Q: The target is a bacterial AXH domain-containing protein, its residues written without a prefix: MVYYCNARGDSPVEEFLDTLDRKAFIKVAAFIQYLAEQGPNLHRPYSDHVRGFLRELRIGSGGNSVRVLYCFMTGSKIVLLHGFLKKDQALRASDIELAENRMRDWKSRIGVESK

The starting antibody Fv, with heavy (H:) and light (L:) chains each numbered sequentially, is: VH: QVQLVQSGAEVKKPGSSVKVSCKASGGTFSNVAIGWVRQAPGQGLEWVGSVIPVYGEANYARKFQGRVTITADKSSNIAYMELTSLRFEDTAVYYCARGEVPDYLLLLGKPFFEFPVWGQGTTVTVSS VL: QSALTQPPSASGSPGQSVTISCTGTYNDVNRLDGVSWYQQHAGKVPKLMIFEDSKRPSGVPDRFSGSKSGNTASLTVSGLQAEDEADYYCSSDTRKPKSLVFGGGTKLTVL

Predicted structure:
């Protein structure tokens, strides 16, 4: 399990997690731990496919809908790409495109491939 | 039952350095946080910094950044706090403290600042 | 300069309840999170009484209770006893930088 980091070393997913209150943070952390344990076997209602290699982790907490977009990489790595509060029924294109851009950036800089 | 035993009292001159040790007995430094908290005479508690030895990276209070180094040796179960460029206002009792870090925080690389176990304190006096 | 404000003193008679407040400033602590309370008798080391806002460590009597609403945390000591006379410090995590802050402390006197 790794956070996506940009070339400067900033981790947007870690920063997002730091914005959550304690109850929400603990629940999101538990779901990320479950993803790490289950890997590709994690299915609905906890996880879903978005498009291409992009997947979403779904966490409900206190009436909020938290999403963490992630992908699998070579070497049994799970890369956390983008975390946010889902405001609409469907995922926004801007969130999907942001996660896809980060996935391409990670592959390019780290020298890994999507699975 | 884990106990923390600290090194003895120190008398130092301004501009010098002090290194305080904190040894765990009855337990290990696996999956723990070690914090350093000071208390000047008649004053309240002030967090200096903390380390989770498994990560190796320490966090420091802003006012001590650049003057303090906190380290831990898992093999010896000893943590250290070194404070440099000592000033008269650094005169205080320095406590080490310990808490066990939940696994989900270790997974996410997050700091932990709950300290149920405290050392006896080390008095550092800075005088000319 | 504590980012957490506590009253400098509080008092009560044996058997009464006393509540000590702990209020975060907006600049350094946007919202209190992970609040702990420490008791310190004169000349002794601090003792953890409350963690995670309201949880008690094993061995801490249930007459010590913690609560939090918004940017204010409270420690309530009910059934006040002479041995409760001590200094009490709240603490909270900060997010940027990831650090710990203590309140200035409250001297509780049992009358």
């Amino acid at each position: 399990m790794v956070y996506y980091c940009n070339a400067r070393g900033d981790s947007p997913v870690e920063e997002f997690l730091d914005t959550l209150d304690r109850k929400a943070f603990i629940k999101v952390a538990a779901f990320i731990q479950y993803l790490a344990e289950q890997g590709p076997n994690l299915h609905r209602p906890y996880s879903d496919h978005v498009r291409g290699f992009l997947r979403e982790l779904r966490i409900g907490s206190g009436g909020n809908s938290v999403r963490v977009l992630y992908c699998f990489m070579t070497g049994s790595k799970i890369v956390l790409l983008h975390g946010f509060l889902k405001k609409d029924q469907a995922l926004r294109a801007s969130d999907i495109e942001l996660a896809e851009n980060r996935m391409r950036d990670w592959k390019s800089r780290i020298g890994v491939e999507s699975k | 039952q884990v106990q923390l035993v600290q090194s003895g009292a120190e008398v130092k001159k301004p501009g010098s350095s002090v290194k305080v040790s904190c040894k765990a007995s009855g337990g290990t430094f696996s999956n723990v946080a070690i914090g350093w908290v000071r208390q000047a005479p008649g004053q309240g508690l002030e967090w200096v910094g903390s380390v989770i030895p498994v990560y190796g990276e320490a966090n420091y209070a802003r006012k001590f950044q650049g003057r303090v180094t906190i380290t831990a040796d898992k093999s010896s179960n000893i943590a250290y706090m070194e404070l440099t460029s000592l000033r008269f206002e650094d005169t205080a009792v320095y406590y080490c403290a310990r808490g066990e870090v939940p696994d989900y925080l270790l997974l996410l690389g997050k700091p932990f600042f709950e300290f149920p176990v405290w050392g006896q304190g080390t008095t550092v006096t800075v005088s000319s | 300069q504590s980012a957490l404000t506590q009253p400098p003193s509080a008092s009560g008679s044996p058997g009464q309840s006393v509540t000590i407040s702990c209020t975060g400033t907006y600049n350094d602590v946007n919202r209190l999170d992970g609040v702990s309370w420490y008791q310190q008798h004169a000349g002794k080391v601090p003792k953890l009484m409350i963690f995670e806002d309201s949880k008690r460590p094993s061995g801490v009597p249930d007459r010590f209770s913690g609560s939090k609403s918004g940017n204010t945390a409270s420690l309530t000591v009910s059934g006040l006893q002479a041995e409760d006379e001590a200094d009490y410090y709240c603490s909270s995590d900060t997010r940027k930088p990831k650090s710990l802050v203590f309140g200035g402390g409250t001297k509780l006197t049992v009358l």

A: All structures and binding effects here are computed predictions, not measurements.

Q: Tell me if H:L105D with L:R95Y compromises binding.

A: Yes, predicted binding is compromised. In the starting design, H:L105 in CDR-H3 rests against F25 on a target helix, while L:R95 in CDR-L3 hydrogen-bonds to the backbone of D18 and L20. The variant has no reliable pose, but a charge beside an aromatic ring and the loss of arginine's hydrogen bonds could both hurt. The starting design remains the template, the best so far.

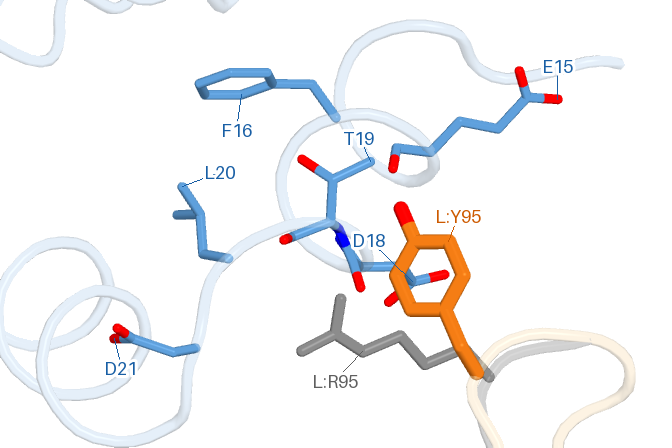
L:R95Y overlaid on the earlier pose near D18, T19 and L20, with the old side chain gray, the new orange and target residues blue. In every panel, a dashed line is a polar contact in that particular model; the discussion ignores those that don't recur across predictions.

Q: Assume H:L105V and L:G34N are introduced. Is binding predicted to drop?

A: Yes, it is predicted to drop, so the template stands. Valine is shorter than the leucine that reaches F25, and asparagine adds bulk where L:G34 in CDR-L1 grazes R22. With no dependable pose, either explanation is a guess.

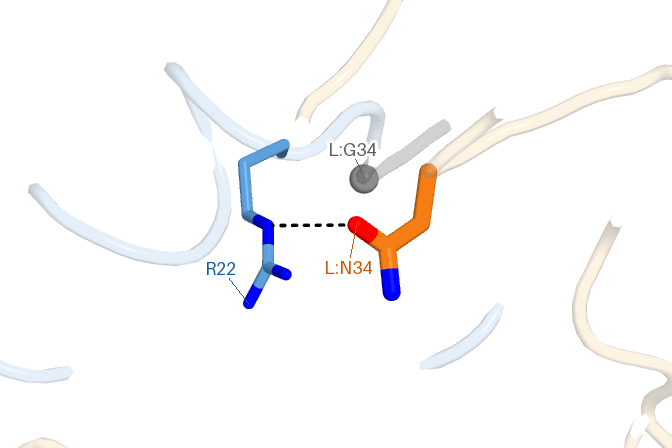
L:G34N beside R22.

Q: What is the expected effect of H:L108V with L:R95P?

A: They are expected to diminish binding and are dropped. H:L108 in CDR-H3 lies against F25, A29 and I32, and its backbone hydrogen-bonds to Y3. The new pose is uncertain, but valine may underfill that patch, and proline cannot supply arginine's hydrogen bonds.

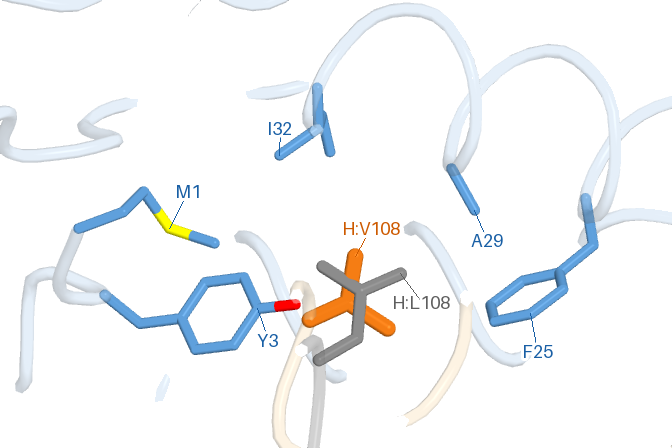
H:L108V among M1, Y3, F25, A29 and I32.

Q: Determine whether binding rises after H:E57T and L:D93E.

A: Yes, it is predicted to rise. Position H:57 in CDR-H2 has no lasting target contact before or after. Neither does L:D93 in CDR-L3, but L:E93 forms a salt bridge with R22, presumably through its longer reach, joining L:E52 of CDR-L2. H:L107 gains contact with M1, while L:D33 and L:R95 lose some packing. The pair enters the template.

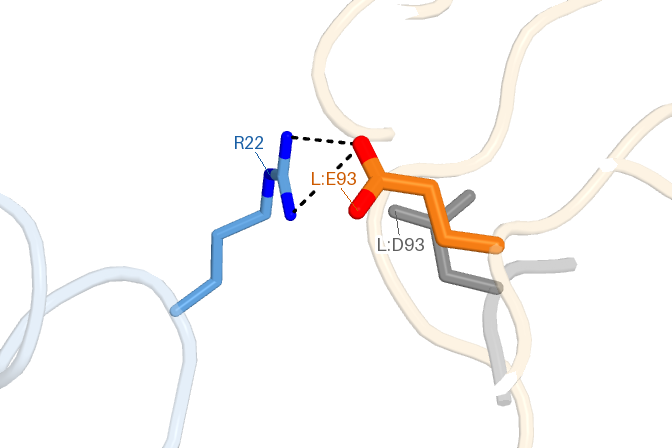
L:D93E beside R22.

Q: Do H:Y104W and H:L107N compromise binding?

A: Yes, severely in the prediction, and neither is kept. In CDR-H3, H:Y104 leans on I26 and A29, and H:L107 covers M1, I32, Q33 and A36. No credible pose emerges. Tryptophan may be too large, and asparagine too polar for that mostly hydrophobic surface.

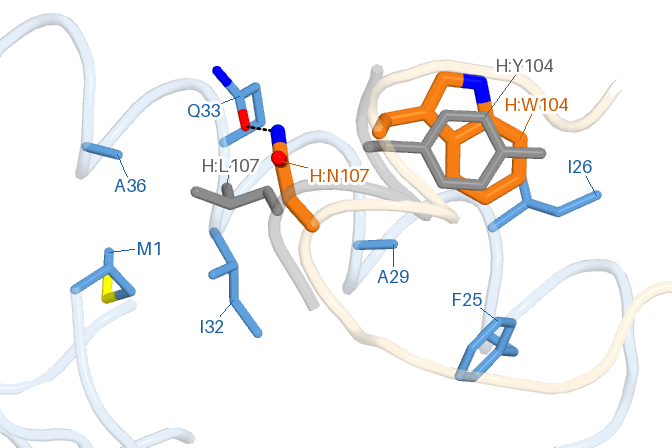
H:Y104W and H:L107N near M1, I26, A29, I32 and Q33.

Q: Suppose H:A33L and H:A58T go in. Is binding predicted to drop?

A: No, it is predicted to rise, and both join the template. These CDR-H1 and CDR-H2 positions make no consistent target contact in either form. Elsewhere, H:Y104 picks up Q33 and L:D33 packs against R22 again, while H:L108 loses F25 and L:R95 its bond to D18. That trade doesn't clearly explain the gain.

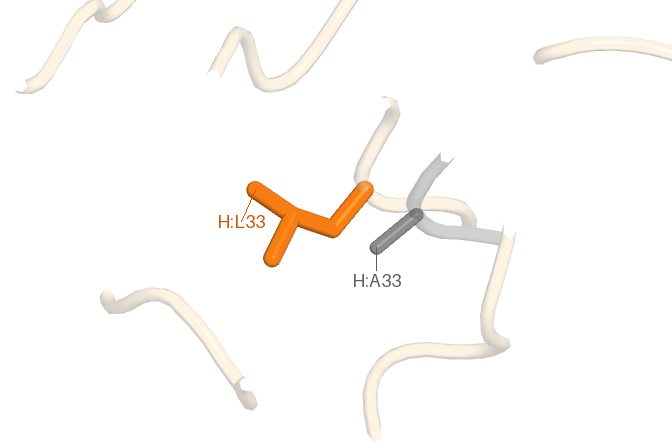
H:A33L, with no target residue close enough to draw.

Q: What is expected from H:Y104F with H:K110D?

A: Much weaker binding is expected, so the template is unchanged. H:K110 in CDR-H3 lies against F25 and forms salt bridges with E14 and D18, on the neighboring helix. Aspartate would face those acids with their own charge, a likelier problem than the hydroxyl lost at H:104, though there is no trustworthy pose to check.

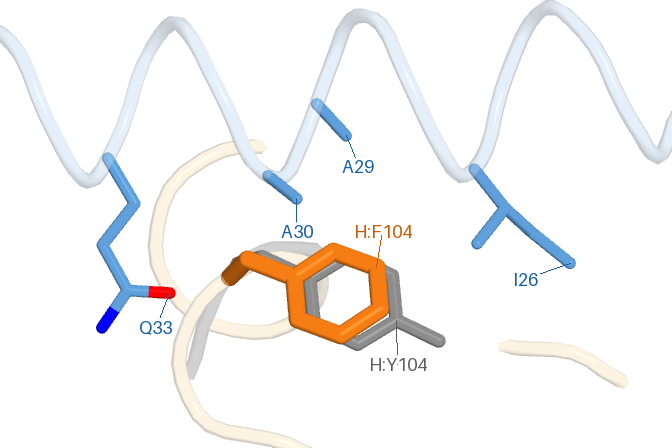
H:Y104F near I26, A29, A30 and Q33.

Q: Determine whether binding rises after H:Y104F and H:L105I.

A: No, predicted binding falls, and the pair is discarded. H:F104 keeps tyrosine's contacts with I26, A29 and Q33 and adds A30, while H:I105 still meets F25. H:L108 and H:F112 also gain packing. The contacts don't account for the drop: touching more need not mean fitting better.

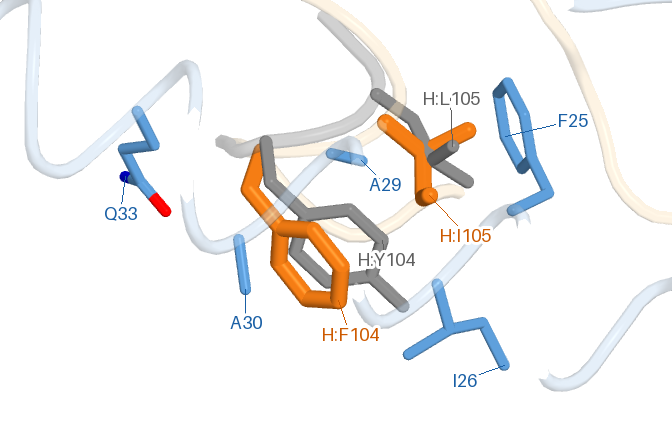
H:Y104F and H:L105I along F25, I26, A29, A30 and Q33.

Q: Tell me if H:F112W with L:G34N compromises binding.

A: Yes, predicted binding is badly compromised, and the template stays. H:F112 in CDR-H3 and L:G34 each just brush R22. Enlarging both may crowd that arginine, but the variant cannot be placed with confidence.

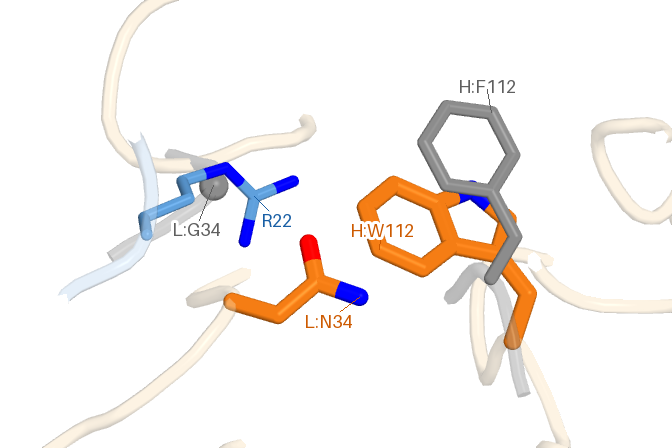
H:F112W and L:G34N around R22.

Q: Assume H:G109N and L:P97E are introduced. Is binding predicted to drop?

A: No, it is predicted to rise sharply, making this the template. Neither position, in CDR-H3 and CDR-L3 respectively, holds a target contact before or after. However, L:D33 gains a salt bridge with R22, and L:R95 adds hydrogen bonds to the backbone of L17 and D18. Replacing a glycine and a proline may reshape the loops to position those residues better.

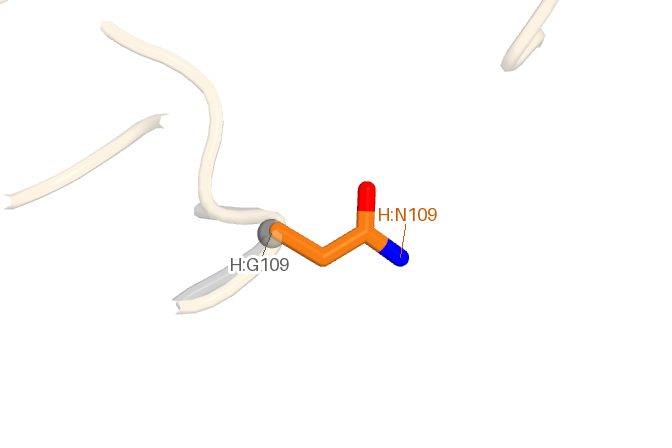
H:G109N, with no target residue near enough to show.

Q: What is the expected effect of L:R31E with L:D33N?

A: They are expected to diminish binding greatly and are left out. In CDR-L1, L:R31 hydrogen-bonds to the backbone of T19 and L20, where a helix ends. Glutamate cannot donate such bonds and loses contact. Neutral L:N33 gives up the salt bridge and only skims R22.

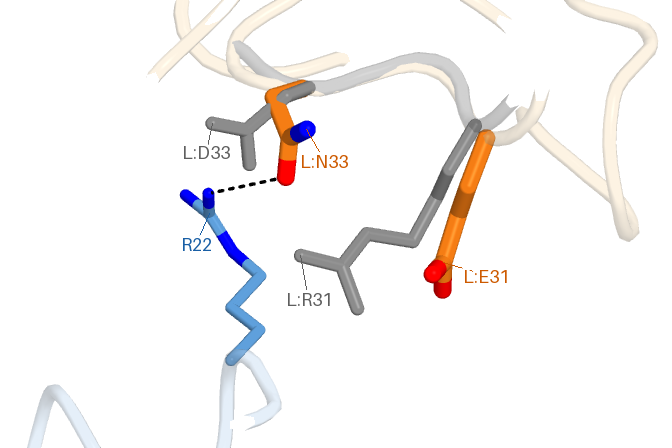
L:R31E and L:D33N with R22, the old binder overlaid on the new pose.

Q: Does binding rise after H:Y104F and L:R31Y?

A: No, it falls steeply in the prediction, so the template holds. H:F104 retains A29 and Q33 but loses I26 and A30. L:Y31 trades arginine's backbone bonds for a hydrogen bond to D18. L:L32 gains contacts with R22 and F25, yet L:D33 and L:E93 both lose their salt bridges to R22, which probably costs more.

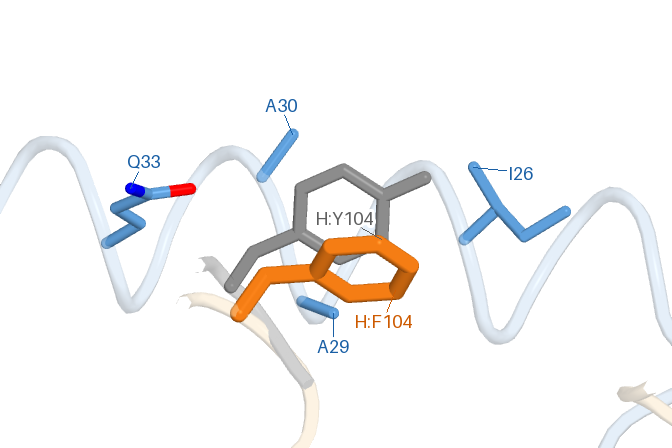
H:Y104F beside I26, A29, A30 and Q33.

Q: Tell me if H:Y104W with L:R95E compromises binding.

A: Yes, the predicted loss is large, and neither carries forward. L:R95 sits close to the like-charged R22, but it also bonds to the backbone of L17, D18 and L20 and packs against D18 and F25. Glutamate would forfeit those bonds and put an acid near D18. Without a reliable pose, tryptophan's share is unclear.

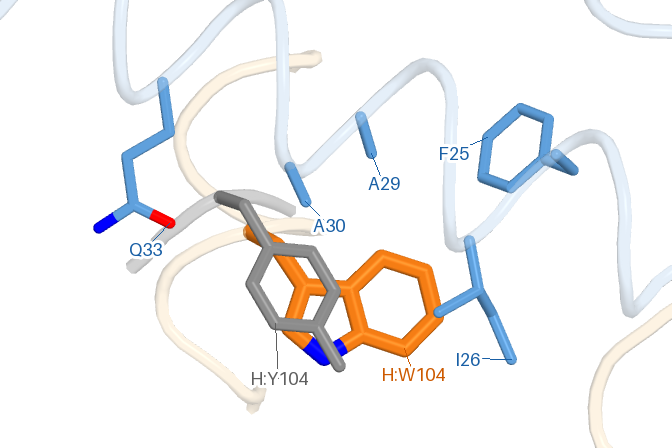
H:Y104W near F25, I26, A29, A30 and Q33.

Q: Suppose H:Y104S and H:P116D go in. Is binding predicted to drop?

A: No, it is predicted to rise, and the template takes both. H:S104 gives up I26 and A30, keeps A29 and Q33, and adds a backbone hydrogen bond to Q33. H:L105 now reaches I26, perhaps using room the ring vacates, though L:D33 loses its packing on R22. Position H:116 in CDR-H3 stays out of contact but could contribute indirectly.

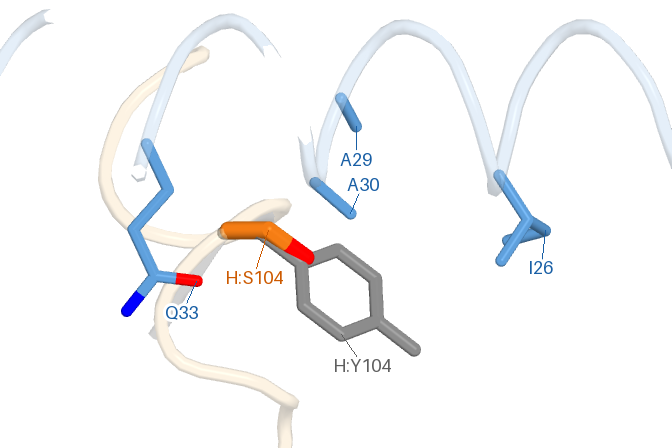
H:Y104S beside I26, A29, A30 and Q33.

Q: What is expected from H:L107V with L:R31V?

A: Weaker binding is expected, so both are set aside. The shorter H:V107 keeps Q33 but no longer reaches M1 or I32. L:V31 loses arginine's hydrogen bonds to the backbone of D18, T19 and L20.

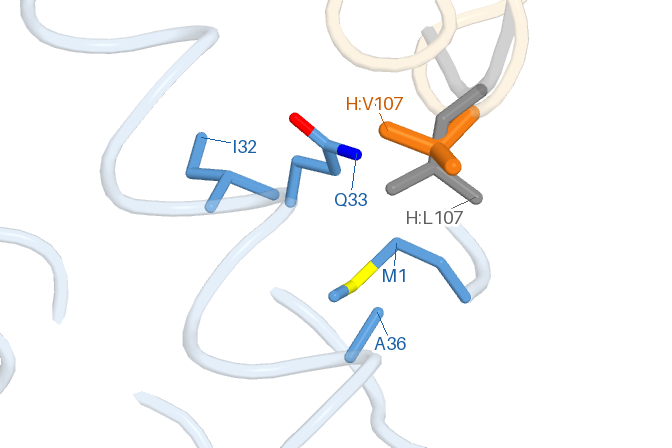
H:L107V near M1, I32, Q33 and A36.

Q: Determine whether binding rises after L:R31G and L:G34I.

A: No, it is predicted to fall a long way, leaving the template as it is. Glycine loses the same backbone bonds. L:I34 now presses against R22, and the L:E93 salt bridge disappears, suggesting crowding. The H:L105 contact with I26 and the L:R95 bond to L17 go too.

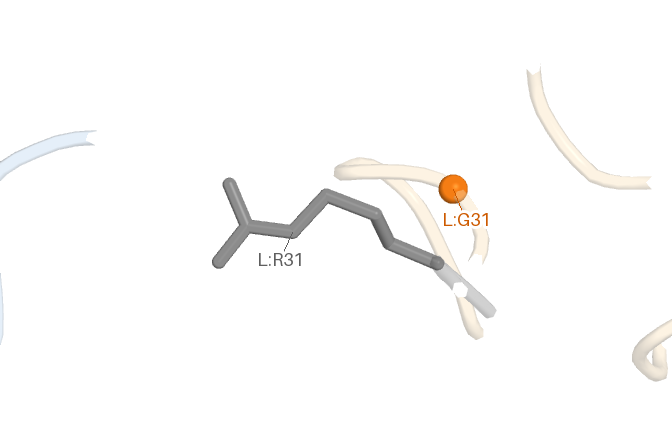
L:R31G, with the old binder overlaid on the new pose and no target residue close enough to draw.

Q: Do H:D103Y and L:K98P compromise binding?

A: Yes, predicted binding is compromised. In CDR-H3, H:Y103 packs against Q33, which aspartate only grazes, but L:P98 in CDR-L3 loses lysine's salt bridge with E14. Despite added packing on F25 and R22, H:L105 slips off I26, and H:L107 off M1 and I32. Neither mutation is kept.

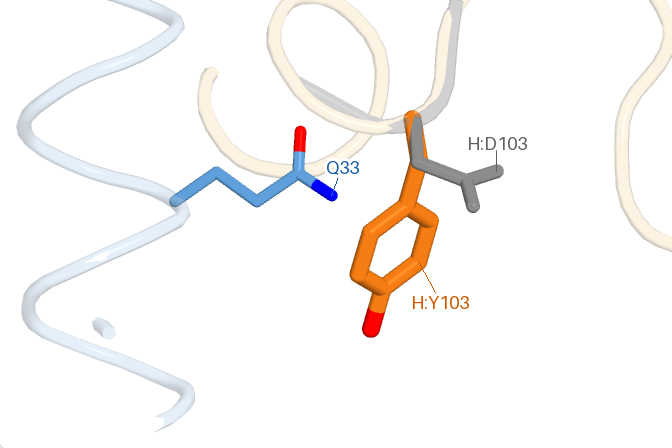
H:D103Y beside Q33.

Q: Which design is best overall?

A: The template from the H:Y104S step, predicted to bind far better than the start. It carries H:A33L, H:E57T, H:A58T, H:Y104S, H:G109N, H:P116D, L:D93E and L:P97E: VH: QVQLVQSGAEVKKPGSSVKVSCKASGGTFSNVLIGWVRQAPGQGLEWVGSVIPVYGTTNYARKFQGRVTITADKSSNIAYMELTSLRFEDTAVYYCARGEVPDSLLLLNKPFFEFDVWGQGTTVTVSS VL: QSALTQPPSASGSPGQSVTISCTGTYNDVNRLDGVSWYQQHAGKVPKLMIFEDSKRPSGVPDRFSGSKSGNTASLTVSGLQAEDEADYYCSSETRKEKSLVFGGGTKLTVL

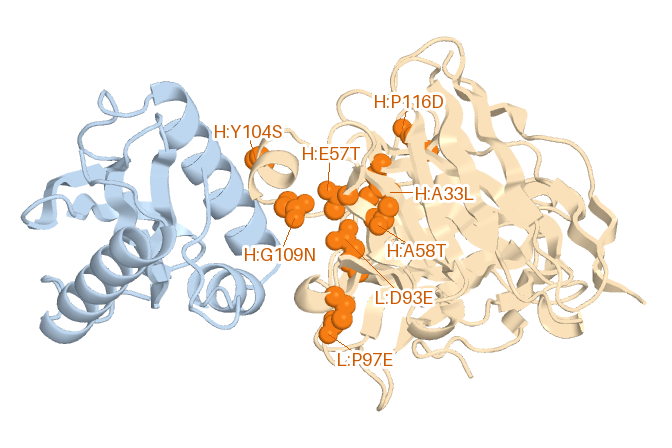
The final complex, with the target pale blue, the binder pale orange and side chains that differ from the start as orange spheres.

Q: What does this target want from a binder?

A: Every step changes two residues, so single-position preferences are inferences. The predictions favor leucines at H:105, H:107 and H:108, covering F25, I26, A29, I32 and nearby M1 and Y3. Position H:104 needs no ring: serine works there, with its backbone bonding to Q33.

They also favor matched charges. Lysines at H:110 and L:98 meet E14, with H:K110 also reaching D18, and acids at L:33, L:52 and L:93 surround R22. Arginines at L:31 and L:95 hydrogen-bond to the backbone from L17 to L20, and every variant replacing either fares worse.

The predictions argue against shorter or polar substitutes for the leucines, reversing or removing those charges, and added bulk at L:34 beside R22. Loop positions outside the contact surface deserve attention, since the step with the largest predicted gain changes two of them.